# A helical minibinder against ribosomal protein uL1

The starting design was an 86-residue minibinder that laid three helices against large ribosomal subunit protein uL1 from Phocaeicola vulgatus. All structures described here, and every gain, loss or neutral effect, were computed rather than measured.

Target sequence: MGKLTKNQKLAAEKIEAGKAYSLKEAAQLVKDITFSKFDASLDIDVRLGVDPRKANQMVRGVVSLPHGTGKQVRVLVLCTPDAEAAAKEAGADYVGLDEYIEKIKGGWTDIDVIITMPSIMGKIGALGRVLGPRGLMPNPKSGTVTMDVAKAVKEVKQGKIDFKVDKSGIVHTSIGKVSFTADQIRDNAKEFIATIIKLKPSSAKGTYIKSIYLSSTMSKGIKIDPKTVEEN

Starting design: MKLTKKEQKELDKLKEEFEKAFYLYMTAIALEKGDMPEDEYEDHKLELEKFGLPPAKAEEAEKYNKEMLKEYEKILKYLKEVKKKQ

The two are predicted to dock like this:
């Protein structure tokens, strides 16, 4: 027998069963039904009508969220000496080359993003055993292998995130914190969903956006009507 | 730096050649020296298939690295030429 907690009962009273909400309504509603004592993360889940096992139907990309995710991002830049000053000025937490390569070989991975230059990838490729499991390997598709490391640092610090459809056809991403205003949540979700739509594979068959849910760590998902995403 | 539509199109072609070499190199290294997480390895394989490239060969990792660096140098040269026109 599954009994709802008091907070779950209160959330259930505010959510109309079977209703797909406008993005504007959902952004406010997710705040109204989150009763946590901490600043919960907000997640958006988009189920796509694609077969991610096929190269021409894989959906992946990057998006710059207008208001960031609310999460602090620790950035390591691996670069030549001539780029170090620019990387530090852009806000990188750690900047260097050989000293950090040795730390990583020793198992140090207390960072969130590694940005590097194409000329250095030969030294980084062999770090796959340490970096791969943590999802830290730099990649040109995510903008973390780049000629302009300072720009990449700024973008990551400002809320650039990468995403990829999973094997079930769902894209999962964090778009903010419950402390964000409803307008900030809406702006971030709108930008993310617009990017997903722009990335539609030409080979995708049927309905591309099958469902959209907005949730917090402590709440059930709120179904969003995809037609309302472009509304003001 | 602002690029014209023609300049951006040319840069995109050069970036594509760099990416081909990048994925060949990364796949070869994963085969030669160590594990990449299976989902990341599959992503790299999908990128190679997207480009119509044959499977990477572990023994050619150094060749792919050199190709990657050559493609990067082409990008740097092109951007330098574009900057001179400004």
């Amino acid at each position: 027998m599954g009994k709802l907690t008091k907070n779950q009962k209160l959330a259930a009273e505010k959510i109309e069963a079977g209703k797909a909400y406008s993005l504007k309504e959902a952004a406010q509603l997710v705040k109204d039904i989150t009763f946590s004592k901490f600043d919960a993360s907000l997640d958006i889940d988009v189920r796509l009508g694609v077969d991610p096992r096929k190269a021409n139907q894989m959906v992946r990309g990057v998006v710059s969220l207008p208001h960031g995710t609310g999460k602090q991002v620790r950035v390591l830049v691996l670069c030549t000496p001539d780029a170090e000053a620019a990387a530090k000025e852009a806000g990188a937490d750690y900047v260097g080359l050989d000293e950090y390569i040795e730390k990583i070989k020793g198992g140090w991975t207390d960072i969130d993003v590694i940005i590097t230059m194409p000329s250095i990838m030969g030294k980084i490729g062999a770090l796959g055993r340490v970096l791969g499991p943590r999802g830290l390997m730099p990649n040109p598709k995510s903008g973390t292998v780049t000629m302009d490391v300072a720009k990449a640092v700024k973008e990551v610090k400002q809320g650039k995130i990468d995403f990829k459809v999973d094997k079930s056809g769902i894209v999962h991403t964090s778009i903010g914190k419950v402390s964000f205003t409803a307008d900030q949540i809406r702006d971030n979700a709108k930008e993310f969903i617009a990017t997903i739509i722009k990335l539609k594979p030409s080979s995708a068959k049927g309905t591309y956006i099958k469902s959209i849910y907005l949730s917090s760590t402590m709440s059930k998902g709120i179904k969003i009507d995809p037609k309302t995403v472009e509304e003001n | 730096m602002k690029l014209t539509k023609k300049e951006q199109k040319e840069l995109d072609k050069l970036k594509e050649e760099f990416e081909k070499a990048f994925y060949l190199y990364m796949t070869a290294i994963a085969l030669e020296k160590g594990d990449m997480p299976e989902d990341e390895y599959e992503d790299h394989k999908l990128e190679l298939e997207k480009f119509g490239l044959p499977p990477a060969k572990a023994e050619e990792a150094e060749k792919y690295n050199k190709e990657m660096l050559k493609e990067y140098e082409k990008i740097l040269k092109y951007l330098k030429e574009v900057k001179k026109k400004q």

The binder's first helix set F18, F22, Y25 and M26 against a target surface rich in proline, glycine and methionine, including P118, M121, G125, M137 and P140. Its second helix offered acidic side chains to target R60, K141 and K164, while its third lay along target P118, S119 and M147. Each trial changed the current lead, initially this design, and was compared with it.

## Trial 1: D35A

D35A probably left the binder holding the target about as tightly as before. In a binder loop, D35 had only grazed target G128 and R129, whereas alanine made backbone-to-backbone hydrogen bonds with them. Losses elsewhere, including the salt bridge from binder D43 to target R60, may have offset that gain. The change was not kept.

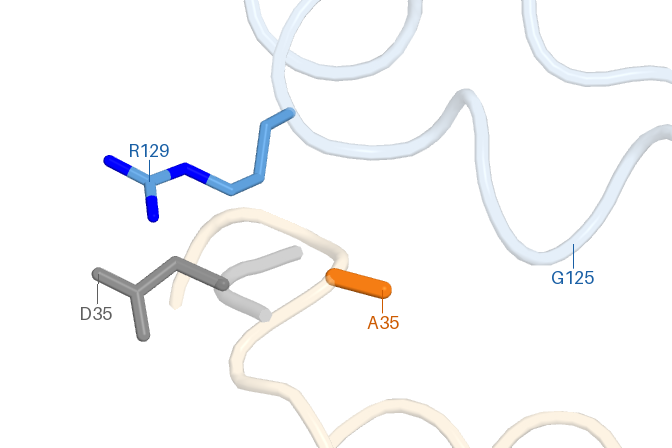
D35A near target G125 and R129, with the old binder laid onto the new pose, the old side chain gray, the new one orange and target residues blue. Throughout, dashed lines are the polar contacts of just the one model drawn; the description keeps to bonds found in a majority of the models.

## Trial 2: L48A

The predicted effect of L48A on binding was favorable. Neither residue at this second-helix position made steady contact with the target, so any benefit was presumably indirect. Binder Y23 gained packing against target N139, and binder K50 settled against target A55 and away from the like charge of target K141, although binder E47 lost its salt bridge to that lysine. The variant became the current lead.

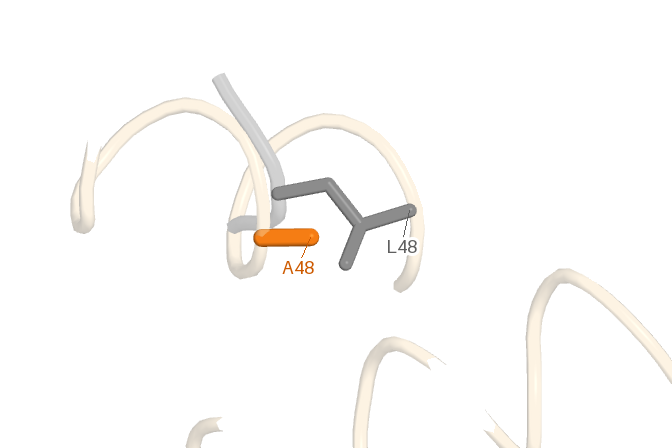
L48A, with no target residue close enough to be drawn.

## Trial 3: F18Y+F22E+P37V

With F18Y+F22E+P37V, recognition of the target was predicted to deteriorate sharply. The binder's phenylalanines had together covered target P118, M121, P140 and V145, and its loop residue P37 had rested on target G132 and P133. The variant could not be placed on the target with confidence. Putting a charge into a nonpolar patch at position 22 was a plausible cause, but the changes were not separated, and all were discarded.

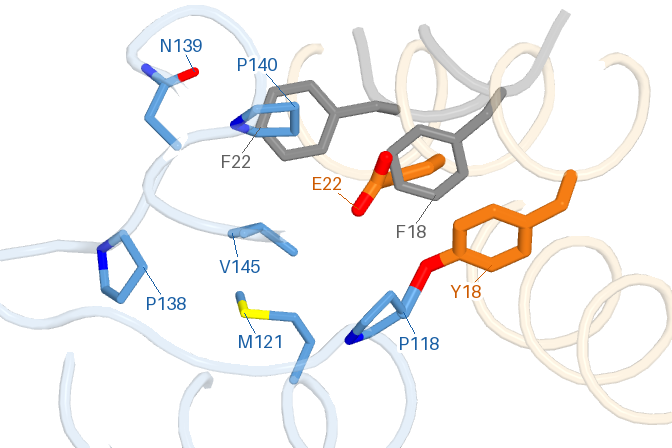
F22E and F18Y among target P118, M121, N139, P140 and V145.

## Trial 4: L46I

In the presence of L46I, predicted binding appeared diminished. Leucine in the second helix had packed against target A55, and isoleucine reached both A55 and M58, so the contacts did not explain the decline. Isoleucine branches close to the backbone and may have suited the helix less well. Leucine stayed.

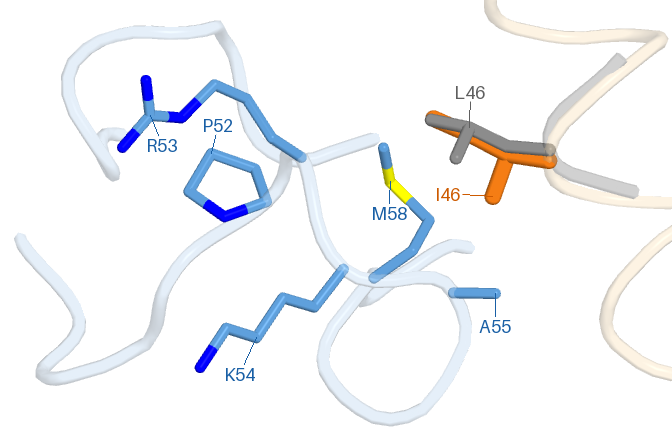
L46I beside target R53, A55 and M58.

## Trial 5: K33H

All told, the K33H variant was expected to bind more weakly. Lysine and histidine alike merely brushed target A126 from the binder's first helix, which left no evident reason for the loss. The current lead stood.

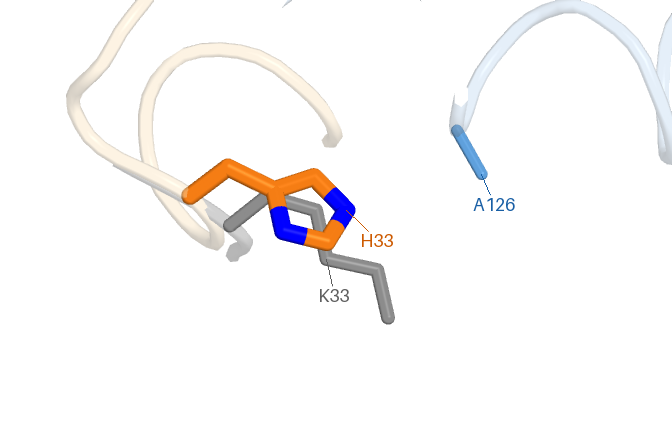
K33H next to target A126.

## Trial 6: M26L+D43H

M26L+D43H probably left the binder holding the target far less tightly. Binder M26 had lain against target G125 and M137, and binder D43 had formed a salt bridge with target K164. The variant had no reliably modelled position on the target. Either the loss of a flexible methionine or the removal of a negative charge could have been responsible, and neither change was kept.

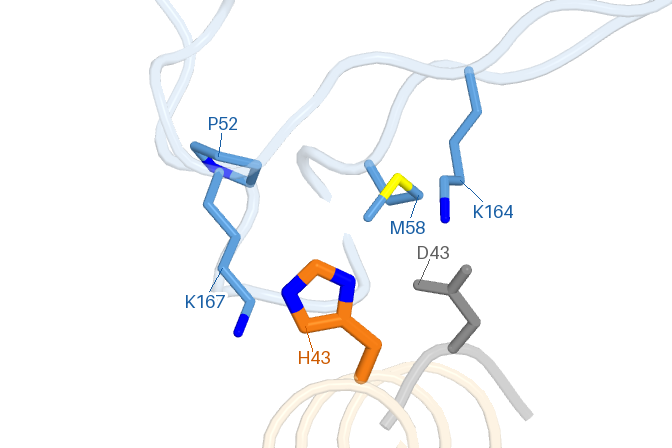
D43H near target M58, K164 and K167, with the variant laid onto the earlier design's pose.

## Trial 7: P37D+E40L+N65E

The computed effect of P37D+E40L+N65E was strongly favorable. In the second helix, E40 had touched only target M137, while leucine also covered target G128 and G132. Glycines leave the backbone exposed, and a nonpolar side chain can lie against it without the cost of burying a charge.

Binder D37 kept the proline's contacts with target G132 and P133, and position 65, in the third helix, still only skimmed target G122. Nearby, binder D35 gained a salt bridge to target R129. The leucine offered the readiest explanation, though its share was not isolated. All three changes entered the current lead.

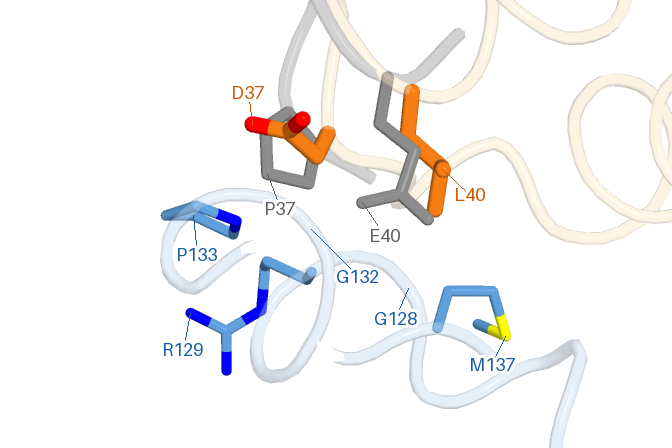
P37D and E40L against target G128, R129, G132, P133 and M137.

## Trial 8: D43N+L69R

Under D43N+L69R, modelled recognition deteriorated greatly. In the current lead, D43 formed salt bridges to target R60 and K164, and L69 in the third helix packed against target P118 and S119. No trustworthy arrangement emerged for the variant. Asparagine removed the charge needed for those bridges, and arginine brought charge to a packing site, so either could have done harm. Both were dropped.

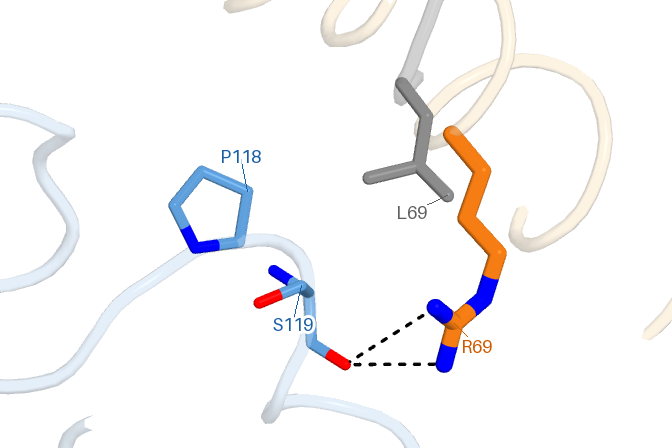
L69R beside target P118 and S119.

## Trial 9: F18L+L46F+Y72F

With F18L+L46F+Y72F present, predicted binding appeared greatly diminished. The smaller leucine at binder position 18 retained target P140 but lost P118. Without its hydroxyl, binder residue 72 no longer hydrogen-bonded to target T146 or the backbone of M147. Binder F46 added target R53 to the existing A55 contact, but this apparently could not compensate. The current lead was unchanged.

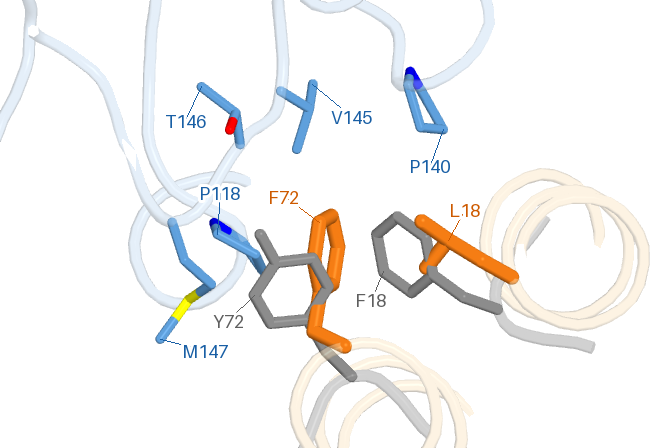
Y72F and F18L near target P118, P140, V145, T146 and M147.

## Trial 10: L40Y

On balance, the L40Y variant was predicted to bind more weakly. Tyrosine kept target M137 but gave up the leucine's contacts with target G128 and G132, and binder M26 lost its packing against target G125 and M137. The large ring probably fitted this shallow surface poorly and disturbed its neighbor. Leucine was retained.

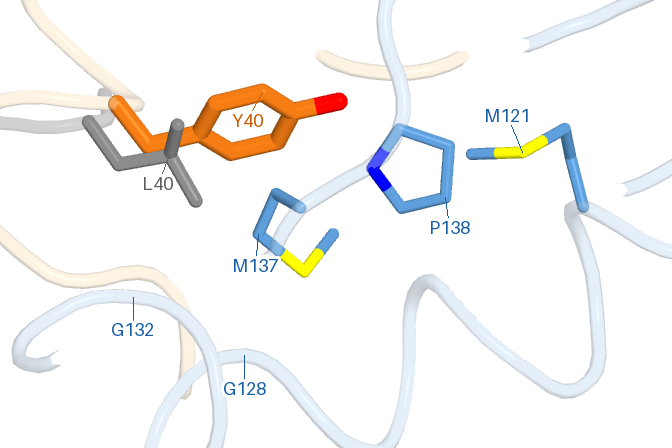
L40Y with target M121, G128, G132, M137 and P138.

## Trial 11: Y25M+L31E

Y25M+L31E probably made the binder hold the target more tightly. Both positions lay in the first helix. Y25 had packed against target M121, which methionine scarcely reached, and residue 31 had no steady target contact in either form.

The gains came elsewhere, as binder E19, E49 and M68 packed against target K141, A55 and P118, respectively, although binder Y72 lost contact with target T146. A small reseating of the binder may have helped, but neither change could be credited alone. The variant became the current lead.

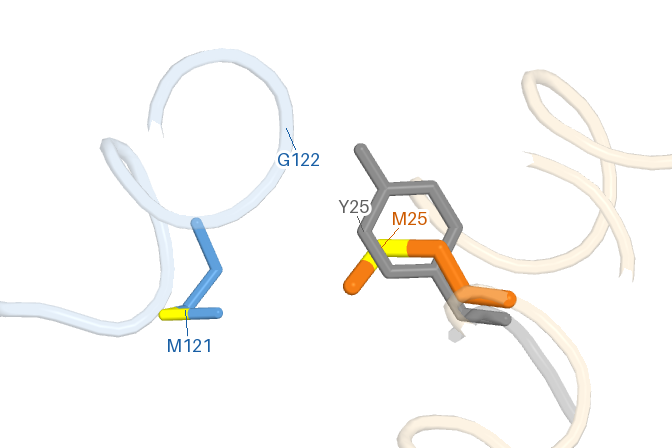
Y25M near target M121 and G122.

## Trial 12: F22M+K33E+E65N

The predicted effect of F22M+K33E+E65N was strongly unfavorable. Methionine at binder position 22 kept target M121 and P140 but lost V145, and binder Y23 stopped packing against target N139. Binder residue 33 traded target A126 for R129, while residue 65 remained marginal. Loss of the broad aromatic face at position 22 was a reasonable suspect, though unproven. None of the changes was kept.

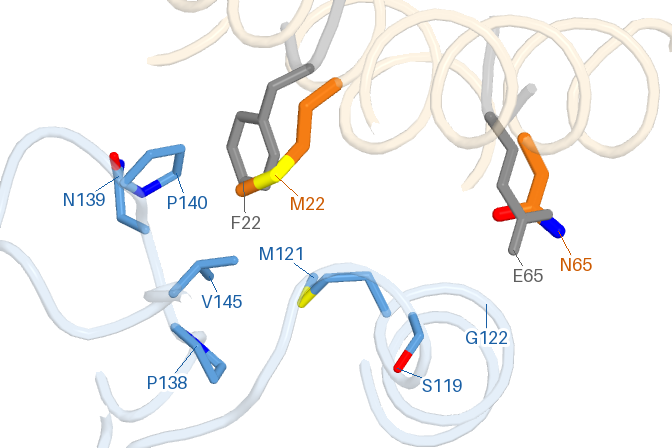
F22M and E65N near target S119, M121, G122, P140 and V145.

## Trial 13: F22V+D37N+L46M

Recognition was expected to deteriorate markedly with F22V+D37N+L46M. The short valine reached only target P140, abandoning M121 and V145. Binder N37 preserved the loop's contacts with target G132 and P133, and binder M46 added target M58 to R53 and A55. The reduced packing again pointed to position 22, without isolating it. The current lead remained.

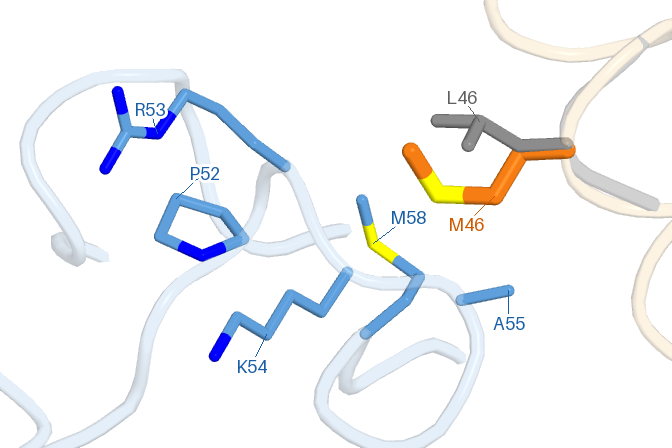
L46M beside target R53, A55 and M58.

## Trial 14: F18Y+D43Y+L69N

In the presence of F18Y+D43Y+L69N, computed binding appeared much diminished. Binder Y18 still packed against target P118 and P140, but binder N69 nearly lost touch with target P118 and S119. Binder Y43 exchanged salt bridges to target R60 and K164 for hydrogen bonds and packing with R60 and N139. The links from binder E19 to target K141 and binder Y23 to target N139 also lost their salt bridge and hydrogen bond, respectively. Neutral contacts seemed a poor substitute for charge pairing, though the other changes may have contributed. All were rejected.

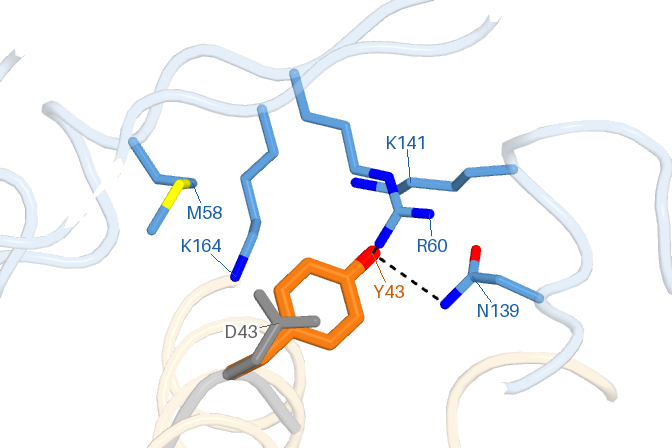
D43Y among target M58, R60, N139, K141 and K164.

## Trial 15: L40Y+L76V

All told, the L40Y+L76V variant was predicted to bind far more weakly. As in trial 10, tyrosine kept target M137 and lost G128 and G132. In the third helix, valine gave up L76's faint contact with target M147. The steeper decline could have reflected the valine or the different lead on which this trial was built. Neither change was kept.

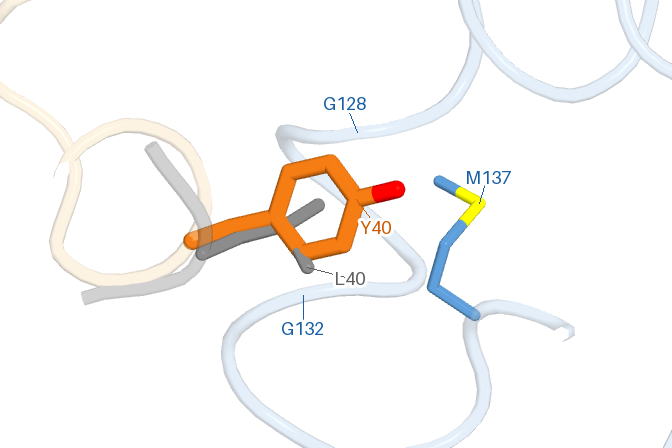
L40Y against target G128, G132 and M137.

## What the target wants from a binder

The best design came from trial 11 and carried Y25M+L31E+P37D+E40L+L48A+N65E. Its interface was modelled with confidence, and it was predicted to bind far better than the starting design.

Final design: MKLTKKEQKELDKLKEEFEKAFYLMMTAIAEEKGDMDEDLYEDHKLEAEKFGLPPAKAEEAEKYEKEMLKEYEKILKYLKEVKKKQ

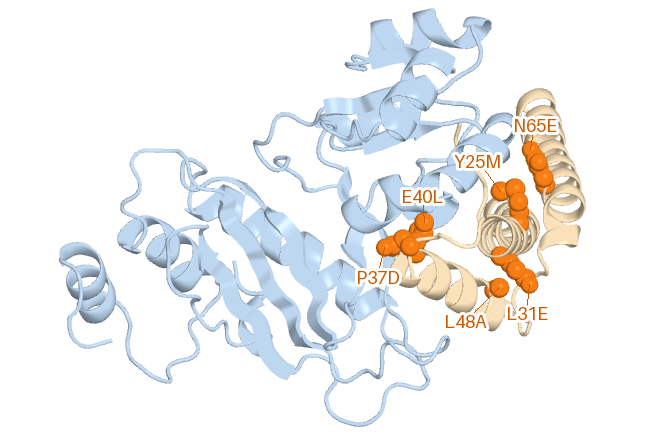
The final complex, with the target pale blue, the binder pale orange and side chains that differ from the start shown as orange spheres.

The predictions favored broad nonpolar coverage of the target's prolines, glycines and methionines. Binder F18 and F22 covered target P118, M121, P140 and V145, while binder M26 and L40 lay over target G125, G128, G132 and M137. From the third helix, L69 and Y72 packed against target P118, and Y72 hydrogen-bonded to the backbone of target M147.

Around this surface, the models favored acidic partners for the target's basic residues. Binder D43 paired with target R60 and K164, binder E19 and E47 with target K141, binder D35 with target R129, and binder D39 with target K167. Binder Y23 added a hydrogen bond to target N139.

The predictions argued directly against tyrosine at binder position 40, isoleucine at 46 and histidine at 33. Every variant that replaced F18, F22, D43 or L69 also fared far worse, so those side chains appeared worth preserving, although none was changed alone.